Client: My target is the small ribosomal subunit protein bS6, a component of the bacterial ribosome. What site does my 86-residue minibinder cover?

Target sequence: MNQYDLNLILNPNISAEQVQTEKDYIENAVRNAGAEISNLDDLGNRRLAYQVGKDREGYYLMYTIKASGNPETAIASSLRLRDNVRRVLVVKDRPEWKTKKA

Starting binder: SLEEKLKKLKYYIMSLYIIFILNAKEYKEELDDFLDYMGVKKEKRKEVKEKFDEYFFKIAKSEDQDEVYELLRELTEFMEKAILNQ

This is the structural model for those sequences.
């Protein structure tokens, strides 16, 4: 099983109902790619150090997903079709230069 | 091995971009650590850091996610060549 961090930055100006709509879509896209969600951190609106597109904030979601294959391309291509999804940032494993220090 | 590090290079760069948009001070420290880890020679570091800044600023401003991924791929390719040719 491979573990990935799926980092999503959503439109900061959408309602809680709209956020839930995006969560439902995300979870479906993850399952359709043959992966499973083991955790979600819903971090809410956060100020960004640099803008993302034209926004200085973003609604930040961080999923932990597990898969036996490499689901990232399928997930990313599906999610970036969504108007309210500003960034889809997939990372496999923690950077190794940080691992030794921890 | 260098070969294993190069296979993971795209994920290393993605991790750096995430830090870049969240915390500018942390990004500068992490970039130095990354360059140390990959064995980038001192004389190449100015060029590499300028390339990261150039690409990450372009990526941050982009409203086109296809452009974002292409820029990340280009930066990954630049780094691979920089490491192999030093």
């Amino acid at each position: 099983m491979n573990q990935y961090d799926l980092n999503l930055i959503l439109n900061p100006n959408i309602s809680a109902e709209q956020v839930q709509t995006e969560k439902d879509y995300i979870e479906n896209a993850v399952r359709n790619a043959g992966a499973e969600i083991s955790n979600l951190d819903d971090l809410g609106n956060r100020r960004l150090a640099y803008q993302v597109g034209k926004d200085r904030e973003g609604y930040y979601l961080m999923y932990t997903i597990k898969a036996s294959g490499n689901p990232e391309t399928a997930i990313a291509s599906s999610l970036r079709l969504r108007d309210n999804v500003r960034r889809v940032l997939v990372v496999k494993d923690r950077p190794e230069w940080k691992t030794k220090k921890a | 091995s260098l070969e294993e590090k190069l296979k993971k290079l795209k994920y290393y760069i993605m991790s750096l971009y995430i830090i870049f948009i969240l915390n500018a001070k942390e990004y500068k420290e992490e970039l130095d650590d990354f360059l140390d880890y990959m064995g980038v020679k001192k004389e190449k570091r100015k060029e590499v850091k300028e390339k990261f800044d150039e690409y990450f600023f372009k990526i941050a401003k982009s409203e086109d996610q296809d452009e974002v991924y292409e820029l990340l791929r280009e930066l990954t390719e630049f780094m691979e060549k920089a490491i192999l040719n030093q």

Consultant: It covers a face of the target's sheet and the loops and helices around it. All structures and outcomes here are computed predictions, not measurements, and real binding may differ.

The binder's first helix lies across target Leu89 and Val91 and reaches the loop containing Tyr50. Its first and second helices surround target Glu96 and Trp97. Its third helix meets the Tyr50 loop and target Arg87, and its fourth sits against target Arg80. This design is our initial baseline, the best so far, on which each candidate is built and against which it is judged.

Client: What happens with the binder replacements F20L, N23Q and D33N?

Consultant: Predicted affinity is about the same, so the baseline stays. Leu20 rests on target Tyr50 as phenylalanine does, position 23 still only grazes target Ala49, and Asn33 keeps the contact with target Trp97. Binder Ala60 takes over from Phe57 against Tyr50. Neither the ring at 20 nor the charge at 33 seems essential.

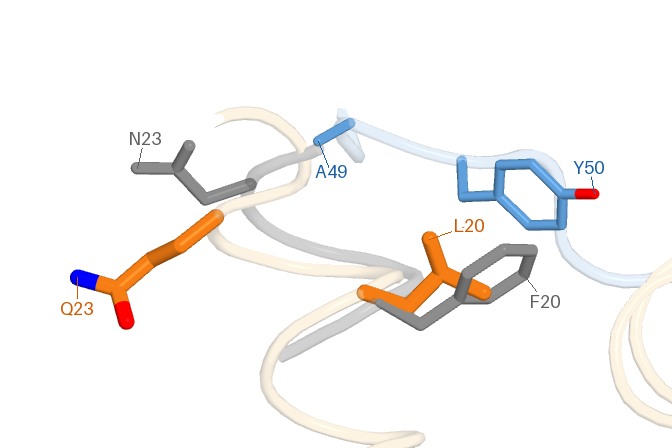
F20L and N23Q beside target Ala49 and Tyr50, with old side chains gray, new ones orange and target residues blue. In every panel, a dashed line is a polar contact in that particular model; the discussion ignores those that don't recur across predictions.

Client: How about K8H with V68D?

Consultant: That candidate has much lower predicted affinity. Binder Lys8 forms a salt bridge with target Glu96, whereas the shorter, mostly neutral histidine only brushes target Asp93. In the fourth helix, Asp68 gains a salt bridge to target Arg87, which evidently does not rescue the pair.

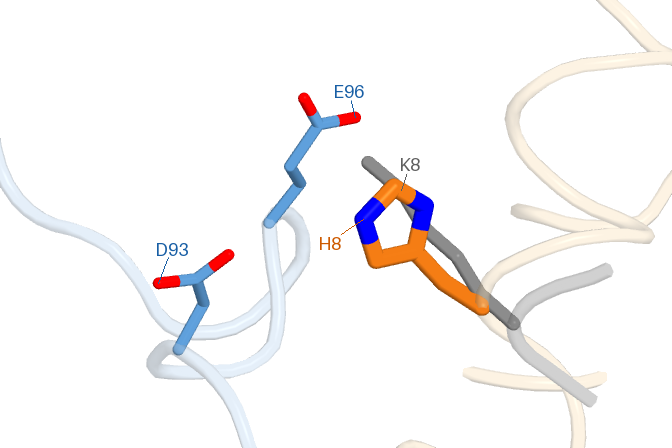
K8H near target Asp93 and Glu96.

Client: And A24M with Y69L?

Consultant: Predicted affinity is far lower, and the binder has no reliable placement on the target. In the baseline, binder Ala24 touches target Tyr50, while Tyr69 lies against target Arg80 and hydrogen-bonds to the backbone of Val88. Leucine cannot make that bond, and methionine may crowd the loop; either could be responsible.

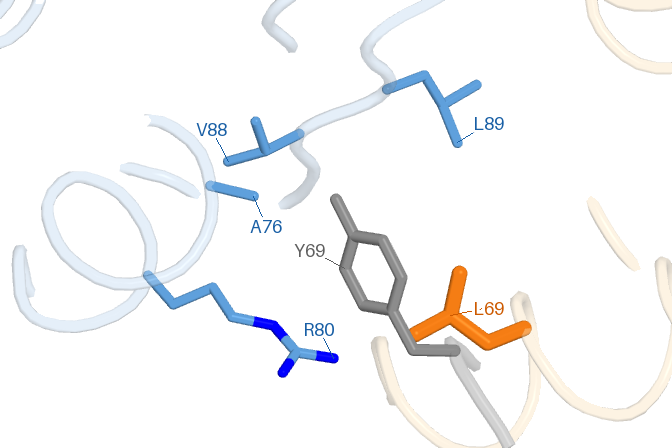
Y69L with target Arg80, Val88 and Leu89.

Client: What do Y12E, E30L and A60I do?

Consultant: They lower predicted affinity sharply, leaving the new contacts uncertain. Binder Tyr12 normally contacts target Pro95 and Trp97 and hydrogen-bonds to Glu96, which a glutamate might repel. Leu30 lacks the carboxylate that bonds to Trp97, and a branched Ile60 may fit poorly where the binder's backbone meets target Gly53 and Arg87.

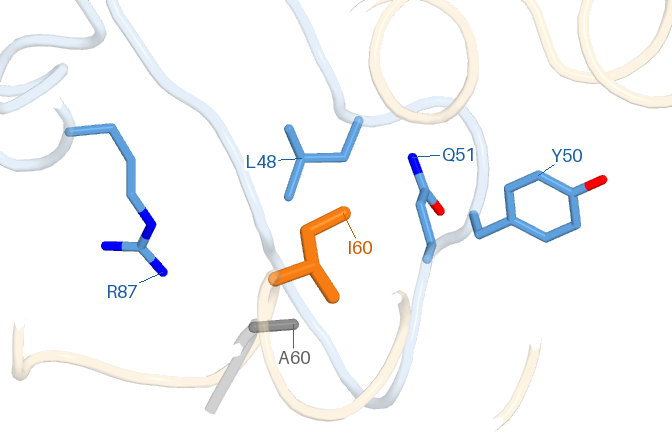
A60I among target Tyr50, Gln51 and Arg87.

Client: Suppose the replacements are K10N and Q65D.

Consultant: Expect much lower affinity, with no dependable bound arrangement. Binder Lys10 hardly reaches target Glu72, but Gln65 leans on target Arg80 and hydrogen-bonds to the backbone of Val85 and Val88. Aspartate is shorter and has no amide to donate a hydrogen bond, a plausible cause, though its effect is not isolated.

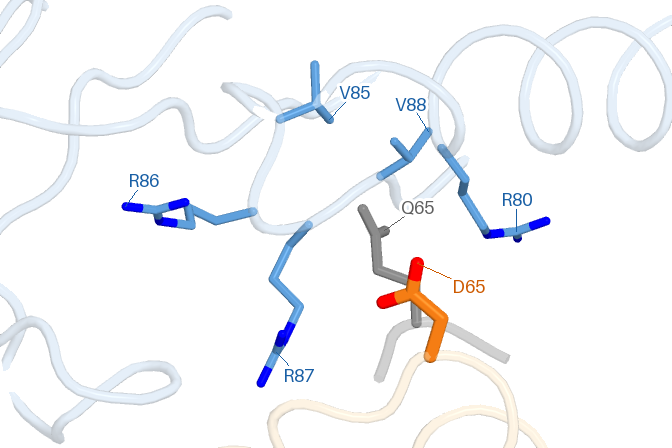
Q65D beside target Arg80, Val85 and Val88.

Client: What about F20L together with I21R?

Consultant: Predicted affinity is far lower, and the docking becomes uncertain. Because F20L is tolerated in the first candidate, suspicion falls on I21R. Binder Ile21 sits against target Val52 while its backbone bonds to those of Ala49 and Tyr50. A long, charged arginine probably disrupts this close, largely nonpolar fit.

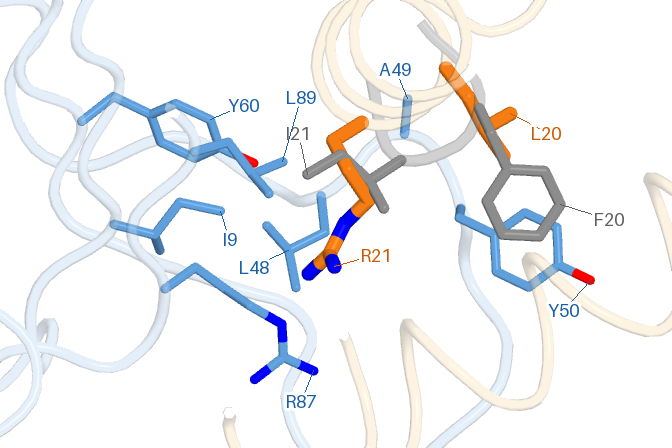
I21R and F20L near target Leu48, Ala49, Tyr50 and Leu89.

Client: How does a candidate with L22A and I59M fare?

Consultant: Its predicted affinity is lower. Binder Leu22 nestles against target Tyr60, which alanine scarcely reaches. Met59 preserves the backbone hydrogen bond to target Arg87, so lost packing at 22 is the likelier cause. New contacts from binder Ser15 to target Val91 and binder Leu16 to target Trp97 do not make up the difference.

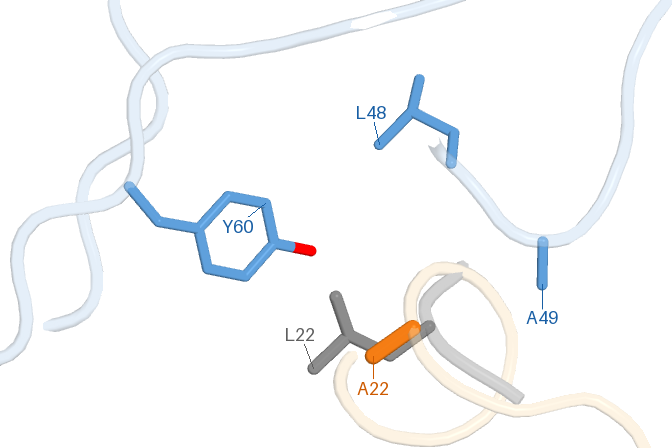
L22A with target Leu48, Ala49 and Tyr60.

Client: And F20I, E30V and Q65W?

Consultant: This set lowers predicted affinity. Binder Trp65 spreads over target Arg80, Arg86, Arg87 and Val88 but gives up glutamine's bonds to the target backbone. Val30 touches target Trp97 without glutamate's hydrogen bond or its contact with Lys98. Ile20 stays on target Tyr50, while binder Met14 leaves target Val91. Added bulk seems a poor substitute for the polar contacts.

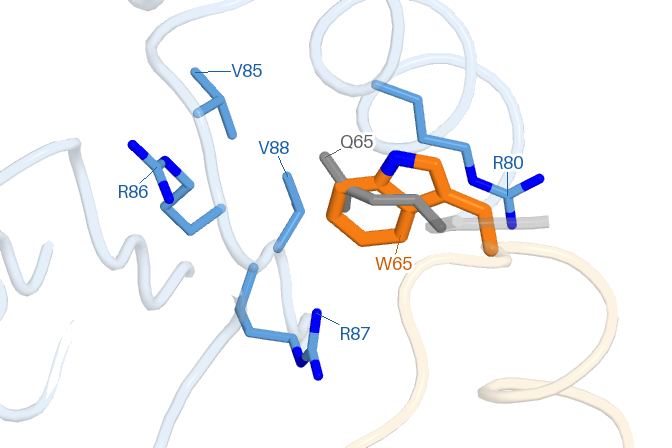
Q65W alongside target Arg80, Arg86, Arg87 and Val88.

Client: What comes of F34L with E63M?

Consultant: Lower predicted affinity. Binder Leu34 still meets target Trp97, and the loop residue Met63 settles on target Gly53, which glutamate only skims. The contacts do not explain the decline, although leucine may cover tryptophan less well than phenylalanine does.

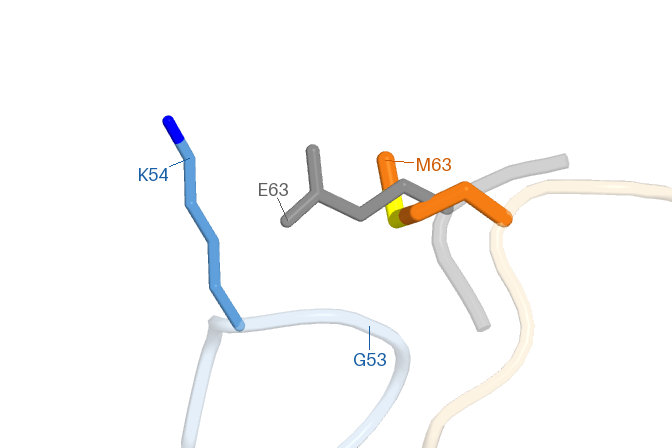
E63M next to target Gly53 and Lys54.

Client: How about Y11A, F20Y and L22V?

Consultant: Affinity is predicted to be much lower, with no trustworthy pose. Binder Tyr11 lies on target Glu72, Val91 and Lys92 and hydrogen-bonds to Glu72, and alanine removes both its ring and its hydroxyl. An added hydroxyl near target Tyr50 and a shorter side chain near target Tyr60 could also contribute.

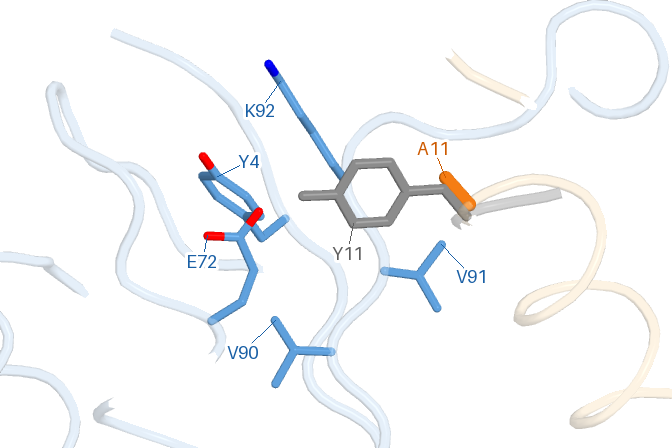
Y11A with target Glu72, Val91 and Lys92.

Client: What if I21M, F34Y and A60Y come together?

Consultant: Predicted affinity ends up far lower, and the binder's position is unresolved. Its Ala60 approaches target Gly53 backbone to backbone, perhaps leaving no room for tyrosine. The other replacements alter side chains facing target Val52 and Trp97, so the cause remains open.

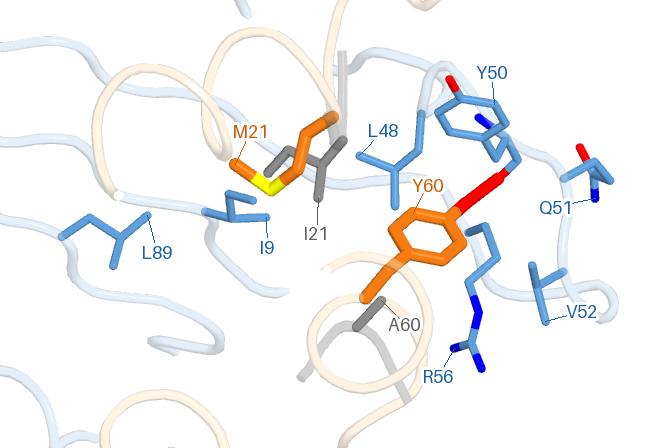
A60Y and I21M around target Tyr50, Gln51 and Val52.

Client: What about K8R with A60S?

Consultant: Predicted affinity is higher, and this candidate becomes the baseline. Arg8 retains the salt bridge to target Glu96. Ser60 keeps the backbone bonds to target Gly53 and Arg87, and its small hydroxyl adds a bond to the backbone of Gln51. Elsewhere, binder Leu16 gains contact with target Trp97, while Gln65 loses its bond to target Val88. Serine's extra bond is an appealing explanation, but arginine may share the credit.

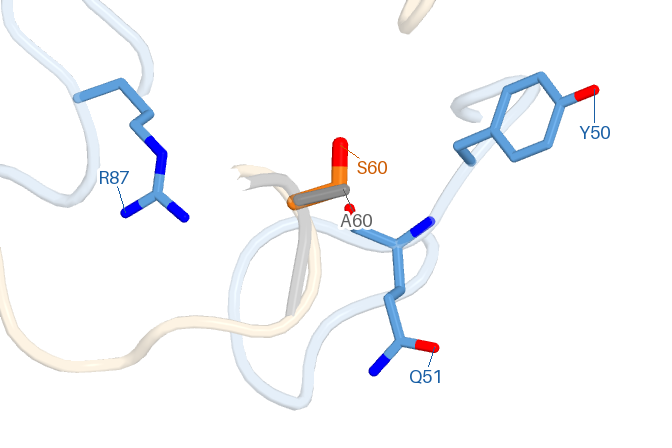
A60S beside target Tyr50, Gln51 and Arg87.

Client: On that baseline, what do S15W and D33W do?

Consultant: They leave predicted affinity essentially unchanged and are not kept. Binder Ser15 only grazes target Val91 and Pro95, whereas Trp15 presses on Pro95 and Lys98. Trp33 stays against target Trp97 but forfeits aspartate's salt bridge to target Lys101. Binder Glu30 gains a bridge to Lys98 and Leu16 leaves Trp97, so gains and losses may cancel.

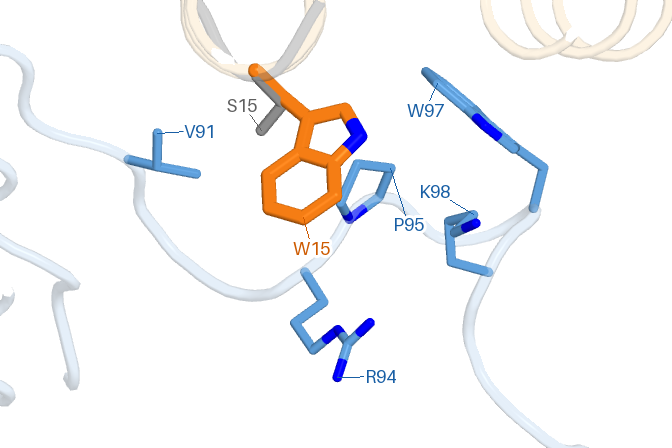
S15W near target Val91, Pro95 and Lys98.

Client: And Y11A with I21A?

Consultant: The pair gives much lower predicted affinity and no credible placement. It strips away the ring lying on target Glu72, Val91 and Lys92, along with the branched side chain on target Val52. These may anchor the first helix at separate points, though their individual importance cannot be told apart here.

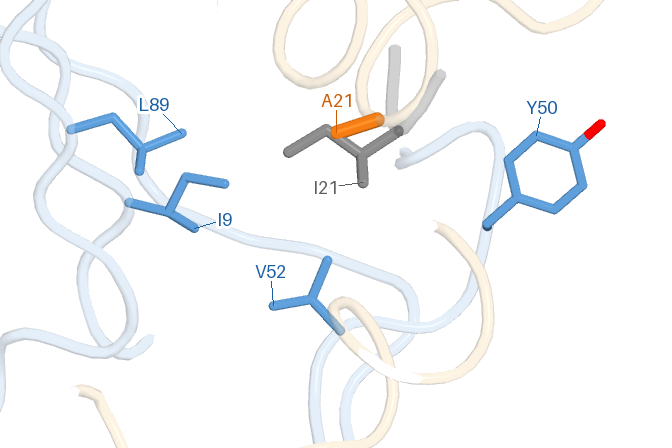
I21A with target Ile9, Tyr50, Val52 and Leu89.

Client: How do Y12F, L16F and I18V compare with the baseline?

Consultant: They come out lower in predicted affinity. Binder Phe12 keeps target Trp97 but loses Pro95, and the shorter Val18 keeps target Leu89 but loses Asn7. Phe16 meets Trp97 just as leucine does. Thinner packing along the first helix may outweigh the new contact of binder Ala24 with target Tyr50 and a salt bridge from binder Glu26 to target Lys98.

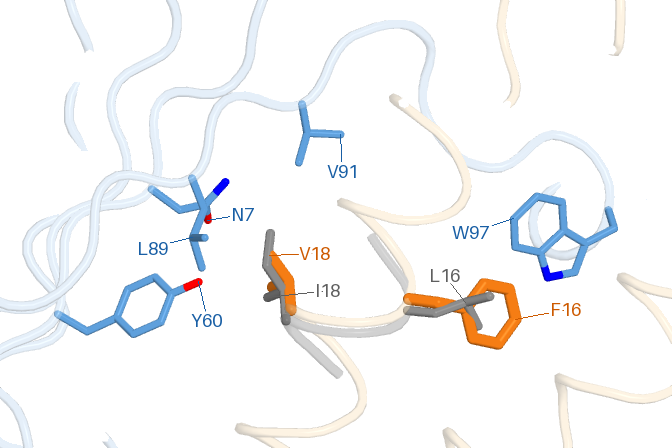
I18V and L16F with target Asn7, Leu89 and Trp97.

Client: What happens with M14I, S15Y and Y37F?

Consultant: This candidate has higher predicted affinity, so all three replacements enter the baseline. Ile14 holds methionine's contacts with target Leu89 and Val91. Tyr15 spans target Val91, Pro95 and Trp97, where serine makes little contact. Phe37 remains against target Glu96 and Trp97 without tyrosine's hydrogen bond to Glu96. Binder Tyr12 now bonds to Glu96 while leaving Pro95, and Glu30 forms a salt bridge with target Lys98. Filling the nonpolar space at 15 plausibly helps, but size alone may not suffice, since the candidate with tryptophan there shows no gain.

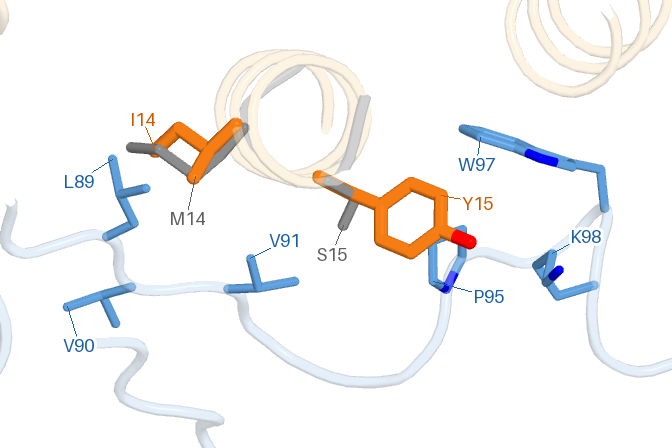
M14I and S15Y against target Leu89, Val91, Pro95 and Trp97.

Client: And S62N with Q65M?

Consultant: Predicted affinity holds roughly level, and the baseline stands. Binder Asn62 keeps the bond to target Arg87, which comes from the binder's backbone. Met65 loses glutamine's hydrogen bond to target Val85 but lies along Arg80, Val85, Arg86 and Arg87. A flexible side chain can apparently make up for that bond through packing.

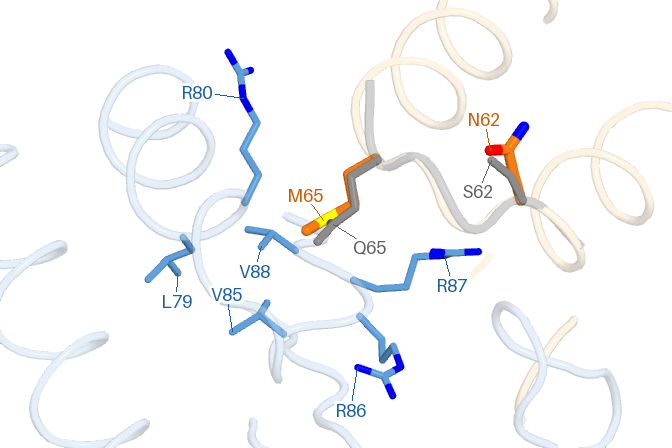
Q65M and S62N near target Arg80, Val85, Arg86 and Arg87.

Client: What about I13V and K42E?

Consultant: There is no appreciable change in predicted affinity, and neither is carried forward. These positions, in the binder's first and third helices, have no consistent contact with the target before or after, which fits the result.

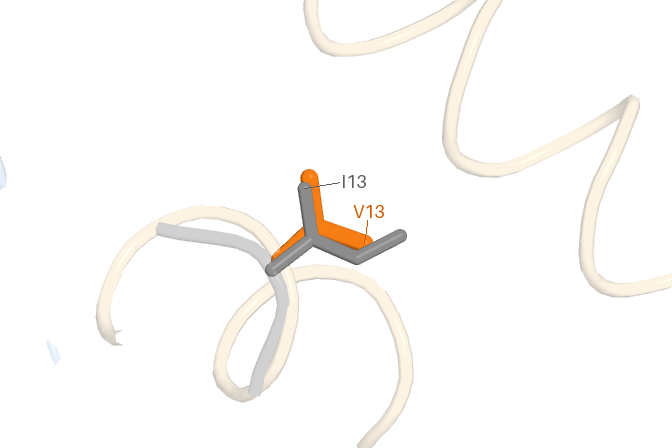
I13V, with no target residue close enough to be drawn.

Client: What do F37Y and S60A do?

Consultant: They lower predicted affinity, so the baseline is retained. Both restore starting residues. Binder Tyr37 recovers its hydrogen bond to target Glu96. Ala60 touches target Gln51 and keeps the backbone bond to Gly53, but loses the bonds to Gln51 and Arg87. Binder Tyr12 regains target Pro95 and Tyr17 bonds to Arg87, without offsetting the decline. This supports Ser60, Phe37 or both, without separating them.

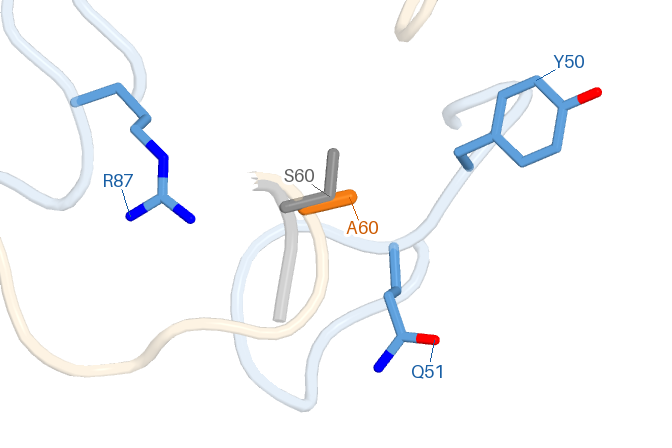
S60A with target Tyr50, Gln51 and Arg87.

Client: Which design is best overall?

Consultant: The one carrying K8R, M14I, S15Y, Y37F and A60S. Its predicted affinity is much higher than the starting design's, and its interface is modelled with confidence.

Final binder: SLEEKLKRLKYYIIYLYIIFILNAKEYKEELDDFLDFMGVKKEKRKEVKEKFDEYFFKISKSEDQDEVYELLRELTEFMEKAILNQ

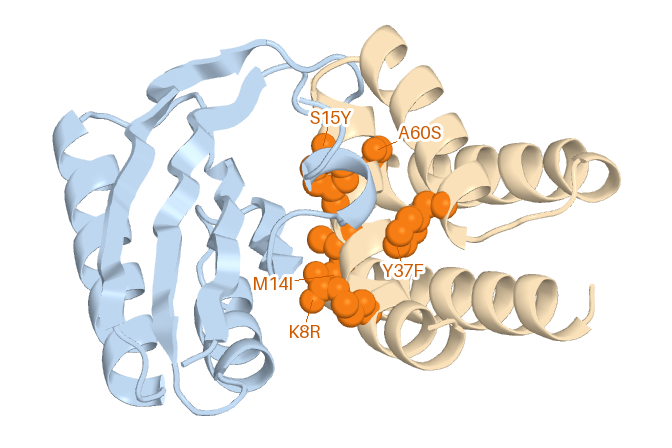
The whole final complex, with the target pale blue, the binder pale orange and side chains that differ from the start as orange spheres.

Client: So what does this target want from a binder?

Consultant: The predictions favor a helix with substantial nonpolar side chains laid across the sheet. Binder Tyr11, Ile14 and Ile18 cover the area around target Leu89 and Val91, while binder Phe20, Ile21 and Leu22 meet target Tyr50, Val52 and Tyr60. Leucine also appears acceptable at 20. Around target Trp97, they favor an aromatic cluster of binder Tyr12, Tyr15, Phe34 and Phe37.

At the edges, the preferred design pairs opposite charges: binder Arg8 with target Glu96, binder Glu30 with target Lys98, and binder Asp66 with target Arg80. Binder position 60 seems best kept small, with serine able to bond to the target loop's backbone. Near Arg80, binder position 65 accommodates glutamine or methionine, and Tyr69 is worth retaining.

Because the replacements come in groups, advice on any single position is an inference. With that limit, the predictions argue against trimming binder positions 11, 18, 21 and 22, putting a charge at 21 or an acid at 12, losing the positive charge at 8, adding bulk at 60, or placing aspartate or tryptophan at 65.